The target is a serine phosphatase from Paenibacillus.

Target sequence: MDDRLDRAPCGYLTVQEDCTILESNQTLAKLLGSESSKLAGRPLHSVLAVSSRIFFQIYFFPLMHLEGKVEEMYLSLQAVSGQEIPVLLNAVRREREGKTVFECILVPMRRRMEYEQQLSASEHAVSKAKLELERLERTLERKRKEWLELNGRTPGGESAEAHSS

Starting binder sequence: MSKLIKYAEEFARRNPGDPLAQALAEELMKQVKENGSDDPEKIDLDAILEIHKEEAKKRKEERKQ

Predicted complex (target, then binder):
Amino acid sequence: MDDRLDRAPCGYLTVQEDCTILESNQTLAKLLGSESSKLAGRPLHSVLAVSSRIFFQIYFFPLMHLEGKVEEMYLSLQAVSGQEIPVLLNAVRREREGKTVFECILVPMRRRMEYEQQLSASEHAVSKAKLELERLERTLERKRKEWLELNGRTPGGESAEAHSS
Amino acid sequence: MSKLIKYAEEFARRNPGDPLAQALAEELMKQVKENGSDDPEKIDLDAILEIHKEEAKKRKEERKQ
Repeated sequence: MDDRLDRAPCGYLTVQEDCTILESNQTLAKLLGSESSKLAGRPLHSVLAVSSRIFFQIYFFPLMHLEGKVEEMYLSLQAVSGQEIPVLLNAVRREREGKTVFECILVPMRRRMEYEQQLSASEHAVSKAKLELERLERTLERKRKEWLELNGRTPGGESAEAHSS
Repeated sequence: MSKLIKYAEEFARRNPGDPLAQALAEELMKQVKENGSDDPEKIDLDAILEIHKEEAKKRKEERKQ
């Protein structure tokens, strides 16, 4: 593997169409708590969190066959420690020596996770504020109707006009 | 709650502009709940394939317009 790719600031992984790992870079191996030589020849699912394995089958694999690429796919890896590591996957289909391979780049999503958590909290706060405004609007409408009913009960000619429907 | 349902919800949230990701996540959650099982072998792949076909048809129709 080229030295620049081996130490690139992202995980790199090549798999065969049968999902066997052909090669991985040092960055990915360190992320998983393993070594590149130990990853080669293993099935891809062995480095995926169990829950991610099905989306590889139902989303990734069909798209790679239909469009030859997948962009910004969410995955969770499973490190040797058992830690799940959220990553963003970009992949392209290539042909090597007459065989189909999938070349994958994996970027840990720590900063994006932090930003999205902040955005989700903001969206929740807005939603909560909207519900409170709706409650206030209903309360004000109820009080307006009660006030109008009281005016309809007020003695004098104004009461008769309030009863017109 | 199933780990698979939680992951499907996260997958959909992470791919908000992707109708295919949304549809697949929803179908997976529906099947896990109906099966009462987190077992991937119980997933109806024919339904998954139909979702891919439907979304591919929509993409072709959008390109014609």

Nothing here rests on a binding measurement: every structure and outcome is a computed prediction.

In the binder's first helix, Y7 lies against target S51, S52, F55 and Y74 and hydrogen-bonds to S52. What does the swap Y7M do?

Prediction: Predicted affinity is higher, and this becomes the working design. M7 keeps target S51 and F55, while binder D18 and H52 gain packing against target Y59. The flexible methionine may let the binder settle differently, making up for the lost hydrogen bond and a few neighboring contacts.

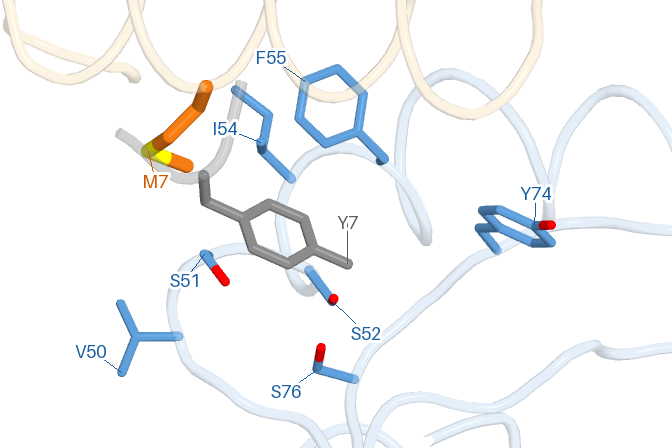
Y7M near target S51, S52, F55 and Y74, with the old side chain gray, the new one orange and target residues blue. Throughout, dashed lines are the polar contacts of just the one model drawn; the text follows the consensus of the predictions, so the two can differ.

Binder L4 grazes target I54, binder A21 grazes target Y59, and binder L28 rests on target I54 and F55. How does a design with L4V, A21M and L28I compare?

Prediction: It has much lower predicted affinity and is dropped. V4 makes no lasting contact, I28 moves to target I58, and M21 reaches target F55 and Y59. Binder F11, D18 and H52 all lose packing on target Y59, so the methionine may crowd that ring, though no swap is tested alone.

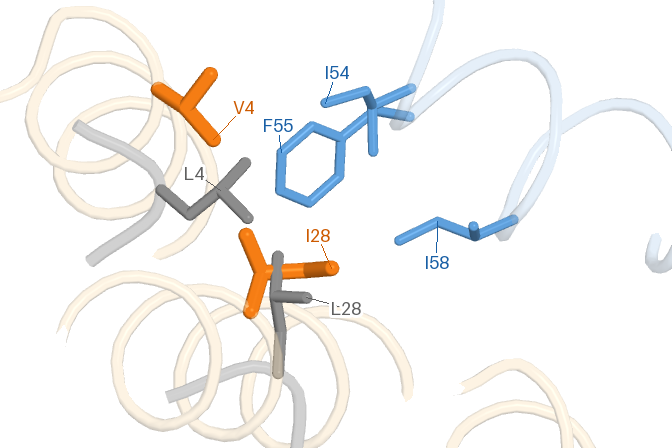
L28I and L4V beside target I54, F55 and I58.

Binder M7 touches target S51 and F55. Binder R14 lies on target Y74 and M113 and forms a salt bridge with E116, while binder L24 covers target I58 and Y59. What follows from M7L, R14L and L24V?

Prediction: Predicted affinity is lower, so the working design stays. L7 keeps methionine's partners, but L14 retains only target Y74 and V24 only target I58. Losing arginine's reach and charge is one possible cause among the combined changes.

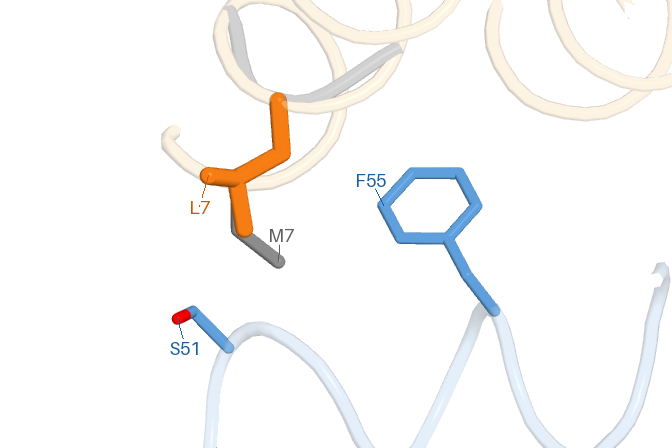
M7L near target S51 and F55, with the old binder laid onto the new pose.

In the second helix, binder L24 meets target I58 and Y59, and L28 meets target I54 and F55. In the third, binder R59 pairs with target E67. What if L24F, L28F and R59Y make all three aromatic?

Prediction: The design is set aside with far lower predicted affinity. It finds no reliable placement on the target, so its contacts cannot be read. The rings may be too bulky for the leucine sites, and tyrosine cannot form a salt bridge.

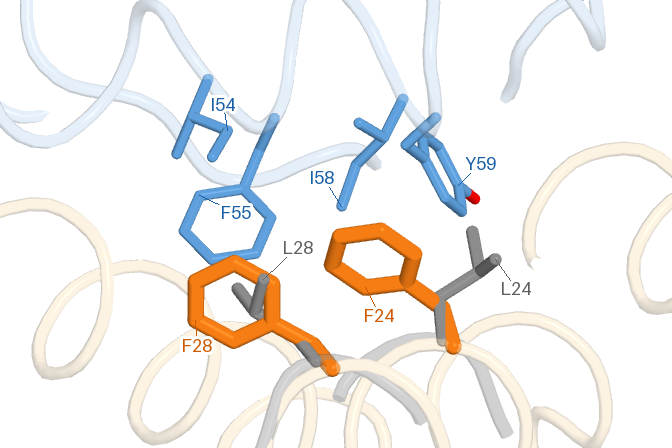
L24F and L28F laid onto the earlier pose, near target I54, F55, I58 and Y59.

Binder H52 hydrogen-bonds to the backbone of target I58 and nestles among Y59, P62, L63 and L66. With binder L24 on target I58 and Y59, and binder R59 paired with target E67, how do L24F, H52E and R59N fare?

Prediction: Predicted affinity is much lower, and none of the swaps is kept. The binding arrangement is uncertain. A glutamate among largely nonpolar residues could be costly, but the other swaps may contribute.

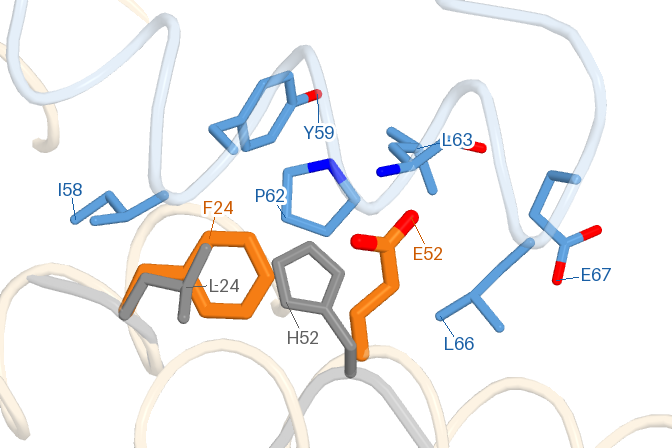
H52E and L24F laid onto the earlier pose, near target I58, Y59, P62, L63, L66 and E67.

What happens with H52Q alone, replacing the binder histidine that bonds to target I58's backbone and touches Y59, P62, L63 and L66?

Prediction: This one swap leaves predicted affinity far lower and is discarded. No dependable pose emerges. Glutamine can also donate a hydrogen bond, which suggests that histidine's flat ring and particular geometry matter here.

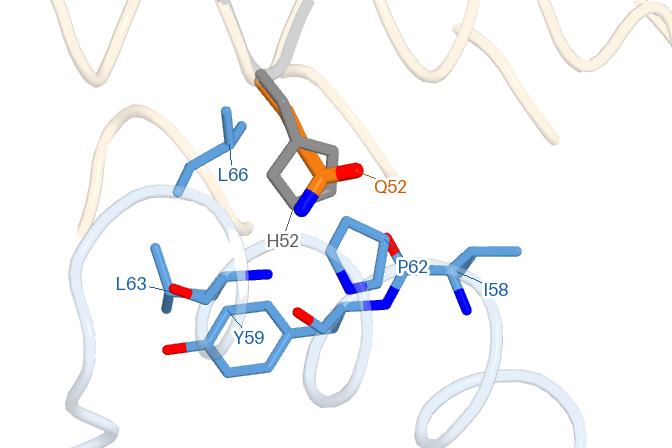
H52Q laid onto the earlier pose, among target I58, Y59, P62, L63 and L66.

Binder R59 makes a salt bridge with target E67. What is the effect of R59S by itself?

Prediction: Much lower predicted affinity results, and arginine stays. S59 has no stable contact, the binder shifts, and binder R14 loses target M113. The charge pair probably helps position the third helix, a job for which serine is too short and lacks the charge.

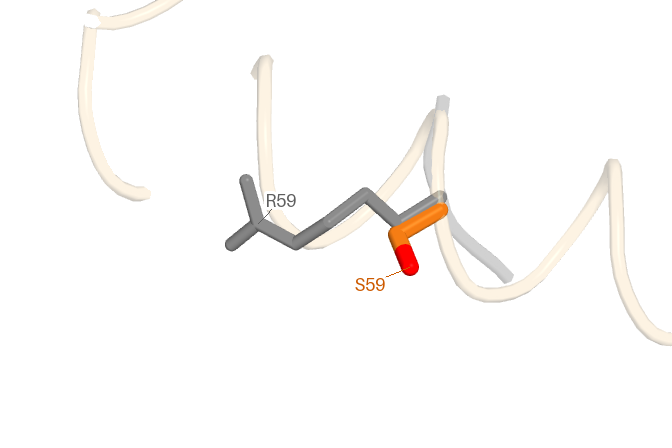
R59S, with the old binder laid onto the new pose and no target residue close enough to draw.

Binder M7 contacts target S51 and F55, P40 in a binder loop brushes target I54, and binder K60 has no steady partner. Where do M7Y, P40E and K60R lead?

Prediction: They give higher predicted affinity and a new working design. The restored Y7 now sits on target V50 and S51, E40 lies against target I54, and R60 remains without a partner. Binder N15 gains a hydrogen bond to target Y74's backbone, while binder A21 and L28 add target Y59 and I58, respectively. Since the starting design also had Y7, the benefit may depend on the accompanying swaps.

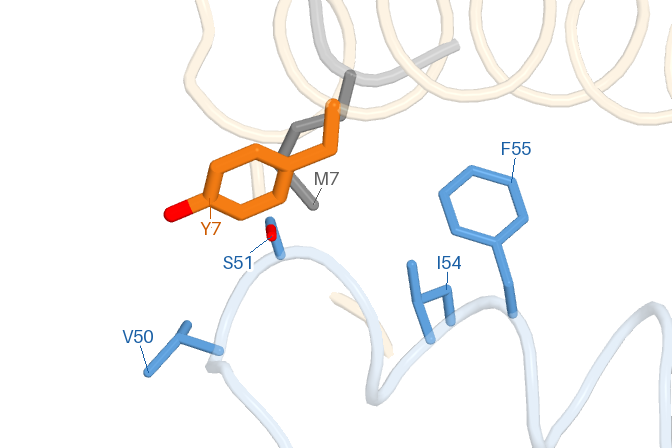
M7Y beside target V50, S51, I54 and F55.

Binder R14 now hydrogen-bonds to target Y74 and lies against both Y74 and M113. What does R14H change?

Prediction: Predicted affinity is about the same, and the working design keeps arginine. H14 preserves the packing on both target residues without the hydrogen bond, suggesting that this bond adds little in this design.

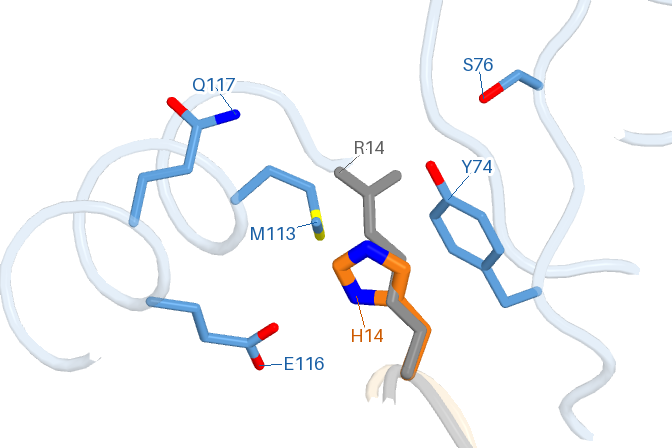
R14H near target Y74, S76, M113, E116 and Q117.

Binder H52 still bonds to target I58's backbone and sits among Y59, P62, L63 and L66. How does H52K do?

Prediction: With lysine, predicted affinity is far lower, and the swap is dropped. The binder has no convincing placement. As with glutamine, a flexible chain with a polar tip seems a poor substitute for the ring, and lysine would bring a charge into nonpolar surroundings.

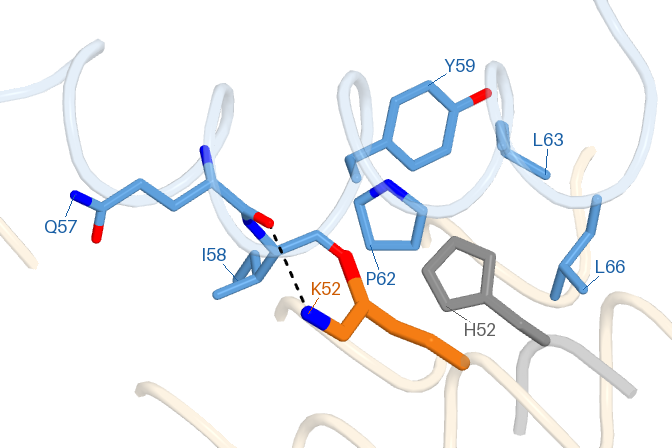
H52K laid onto the earlier pose, near target I58, Y59, P62, L63 and L66.

Binder F11 packs against target F55, Y59 and M73. Binder R14 engages target Y74 and M113, and binder N15 bonds to target Y74's backbone. What comes of F11M, R14G and N15I?

Prediction: The design is passed over, its predicted affinity much lower. M11 touches target F55 and I58, G14 has no lasting contact, and I15 only skims target E72. Binder L28 also loses its packing. The combination likely weakens the hold on the target's strand around Y74, and glycine may destabilize the binder's helix.

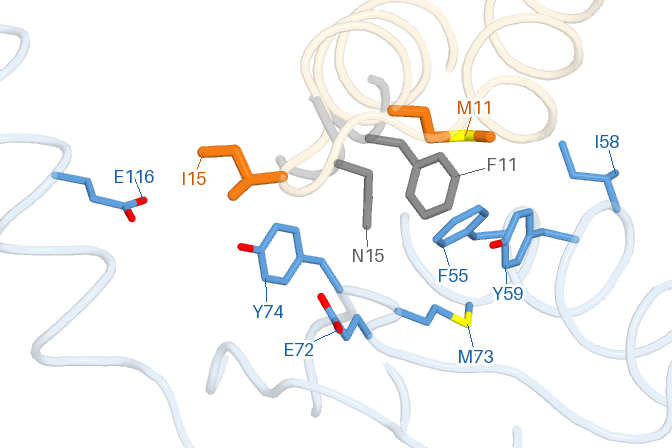
F11M and N15I near target F55, I58, Y59, E72, M73 and Y74.

Binder L28 spans target I54, F55 and I58. What does the single swap L28V do?

Prediction: Predicted affinity is lower, so leucine remains. V28 reaches only target F55. Binder Y7 trades target V50 for S52, and binder N15 loses its backbone hydrogen bond. Valine appears too short to cover this hydrophobic patch.

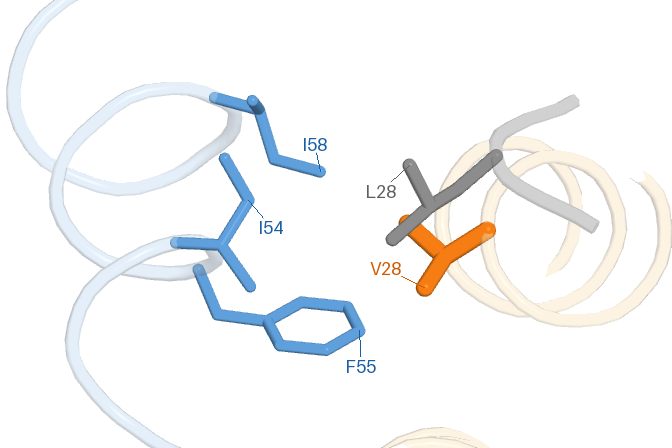
L28V against target I54, F55 and I58.

Binder L4 and L49 lightly touch target I54 and P62, respectively, while binder R14 engages target Y74 and M113. How does a design carrying L4V, R14K and L49F fare?

Prediction: Its predicted affinity is far lower, and it is not kept. With no trustworthy pose, contacts cannot explain the result. The leucines might support the binder's own fold, but no swap can be singled out.

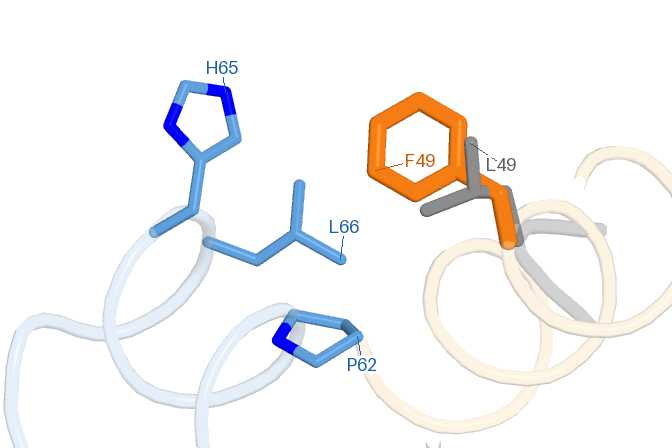
L49F laid onto the earlier pose, near target P62, H65 and L66.

Binder A8, in the first helix, just brushes target F55. What happens with A8E?

Prediction: Alanine stays, because predicted affinity is much lower with glutamate. E8 finds no steady partner, binder Y7 loses target V50, and binder H52 loses target L63. A larger, charged side chain probably fits badly in this hydrophobic spot.

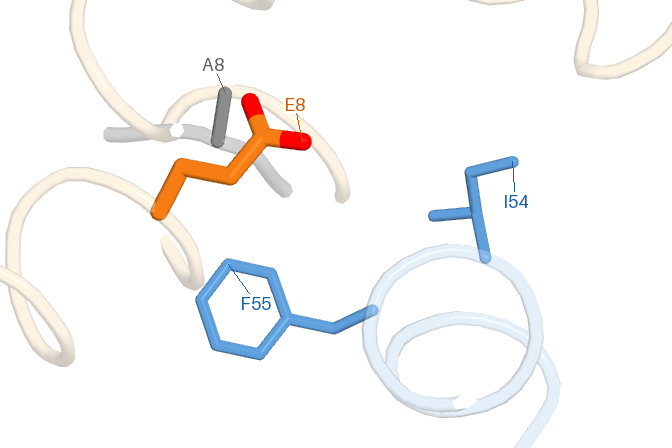
A8E beside target I54 and F55.

Binder Y7 rests on target V50 and S51. What is the result of Y7T?

Prediction: The swap gives lower predicted affinity and is left behind. T7 touches target S51 and F55, binder N15 loses its bond to target Y74, and binder D18 and A21 stop packing on target Y59. Short, branched threonine may support the helix's placement less well than tyrosine or methionine.

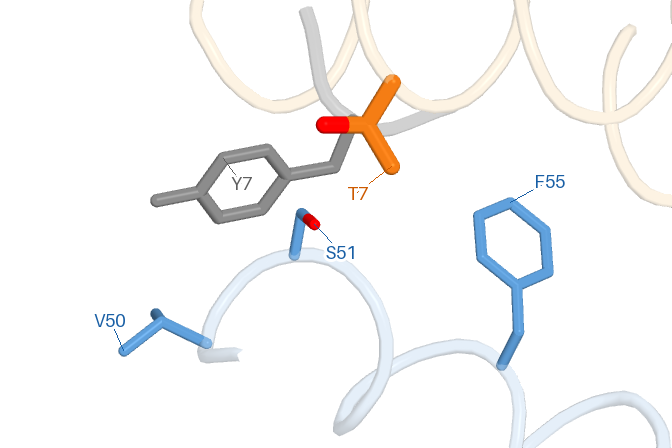
Y7T near target V50, S51 and F55.

Binder P16, in a loop, and K30, in the second helix, have no steady target contacts, while binder L24 covers target I58 and Y59. What do P16K, L24V and K30R do together?

Prediction: Predicted affinity is higher, making this the working design. K16 grazes target E123, V24 keeps target I58, and R30 has no partner. Binder R14 gains packing on target L75 and hydrogen bonds to its backbone and to S76, although binder H52 loses target L63 and L66. Replacing proline may free the loop and help R14 reach the strand. L24V also appeared in a design that fared worse, so its own contribution is unclear.

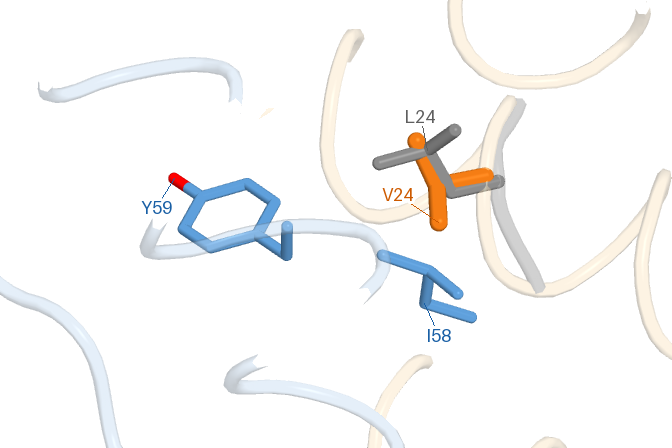
L24V beside target I58 and Y59.

Binder F11 contacts target F55, Y59 and M73. Binder R14 lies along target Y74, L75 and M113, bonding to L75's backbone and S76, and binder D18 touches and bonds to target Y59. What follows from F11L, R14N and D18L?

Prediction: The working design stands, as predicted affinity is lower. L11 keeps only target F55, N14 keeps target Y74 and M113 without the hydrogen bonds, and L18 makes only glancing contacts. Reduced aromatic packing and lost polar bonds could both contribute.

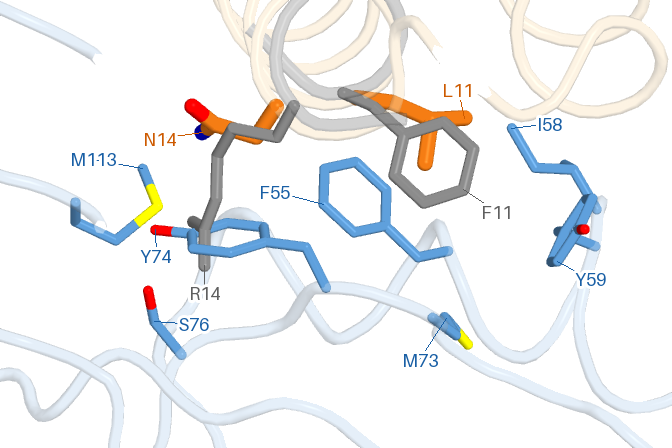
R14N and F11L near target F55, Y59, M73, Y74, S76 and M113.

Binder V24 sits against target I58. What does V24I do?

Prediction: There is little change in predicted affinity, and valine is retained. I24 meets the same target residue, and binder H52 regains target L63. The site seems to accept either branched side chain.

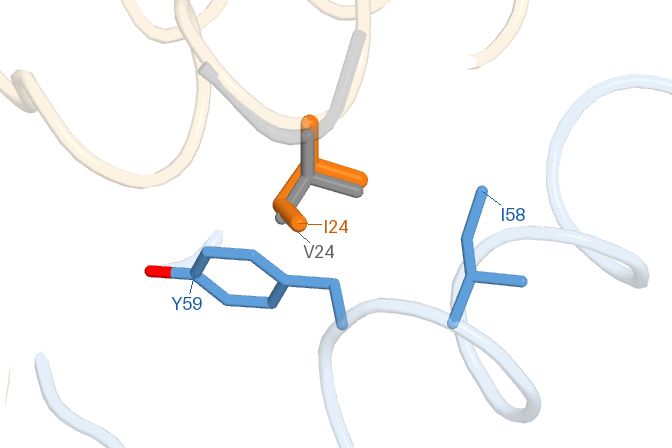
V24I next to target I58 and Y59.

Binder K16 grazes target E123, binder A21 packs against target Y59, and binder E40 now only brushes target I54. How do K16Q, A21L and E40Y fare?

Prediction: Far lower predicted affinity rules this design out. Q16 has no lasting partner, L21 stays on target Y59, and Y40 lies on target I54. Binder F11 exchanges target Y59 for L75, and binder R14 loses L75. As with A21M, extra bulk may push F11 off target Y59, though neither enlargement was tried alone.

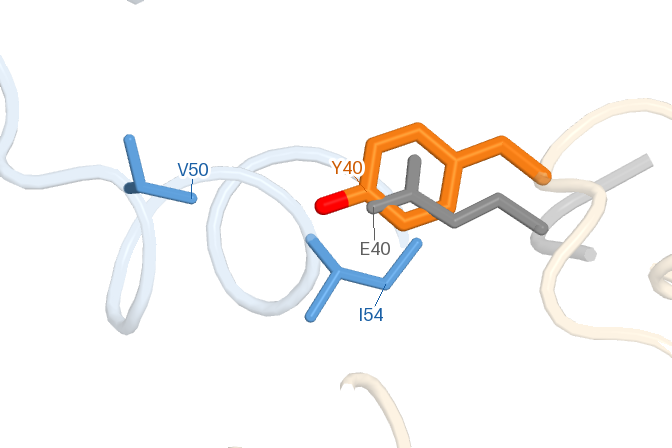
E40Y near target V50 and I54.

The best design overall is the one completed by P16K, L24V and K30R, which also carries P40E and K60R. Its predicted affinity is much higher than the starting design's, and its interface is modelled with confidence.

Final binder sequence: MSKLIKYAEEFARRNKGDPLAQAVAEELMRQVKENGSDDEEKIDLDAILEIHKEEAKKRREERKQ

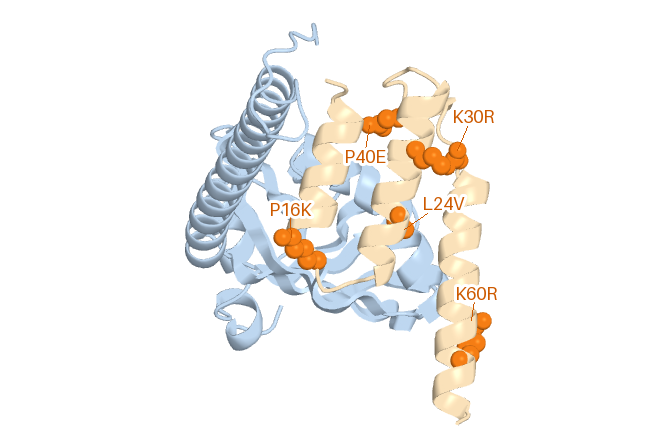
The final complex, with the target pale blue, the binder pale orange and side chains that differ from the start shown as orange spheres.

The predictions favor a binder that covers the target's hydrophobic helical face at I54, F55, I58 and Y59. Binder F11 supplies an aromatic ring, L20, L28 and I48 supply aliphatic packing, and position 24 takes valine or isoleucine. Position 7 does well with tyrosine or methionine, depending on the rest of the sequence.

Around this core, the predictions favor specific polar contacts: binder H52 to target I58's backbone, D18 to target Y59, and R14 and N15 to the target strand from Y74 to S76. Histidine at 14 did about as well as arginine in an earlier design. Arginine at 59 is favored over serine, although in the final model it is binder R63 that pairs with target E67.

The predictions argue against replacing binder H52 with glutamine or lysine, shortening L28 to valine, or placing threonine at 7 or glutamate at 8. Larger residues at 21 and phenylalanine at 24 or 28 also look unfavorable, on evidence from combined swaps only.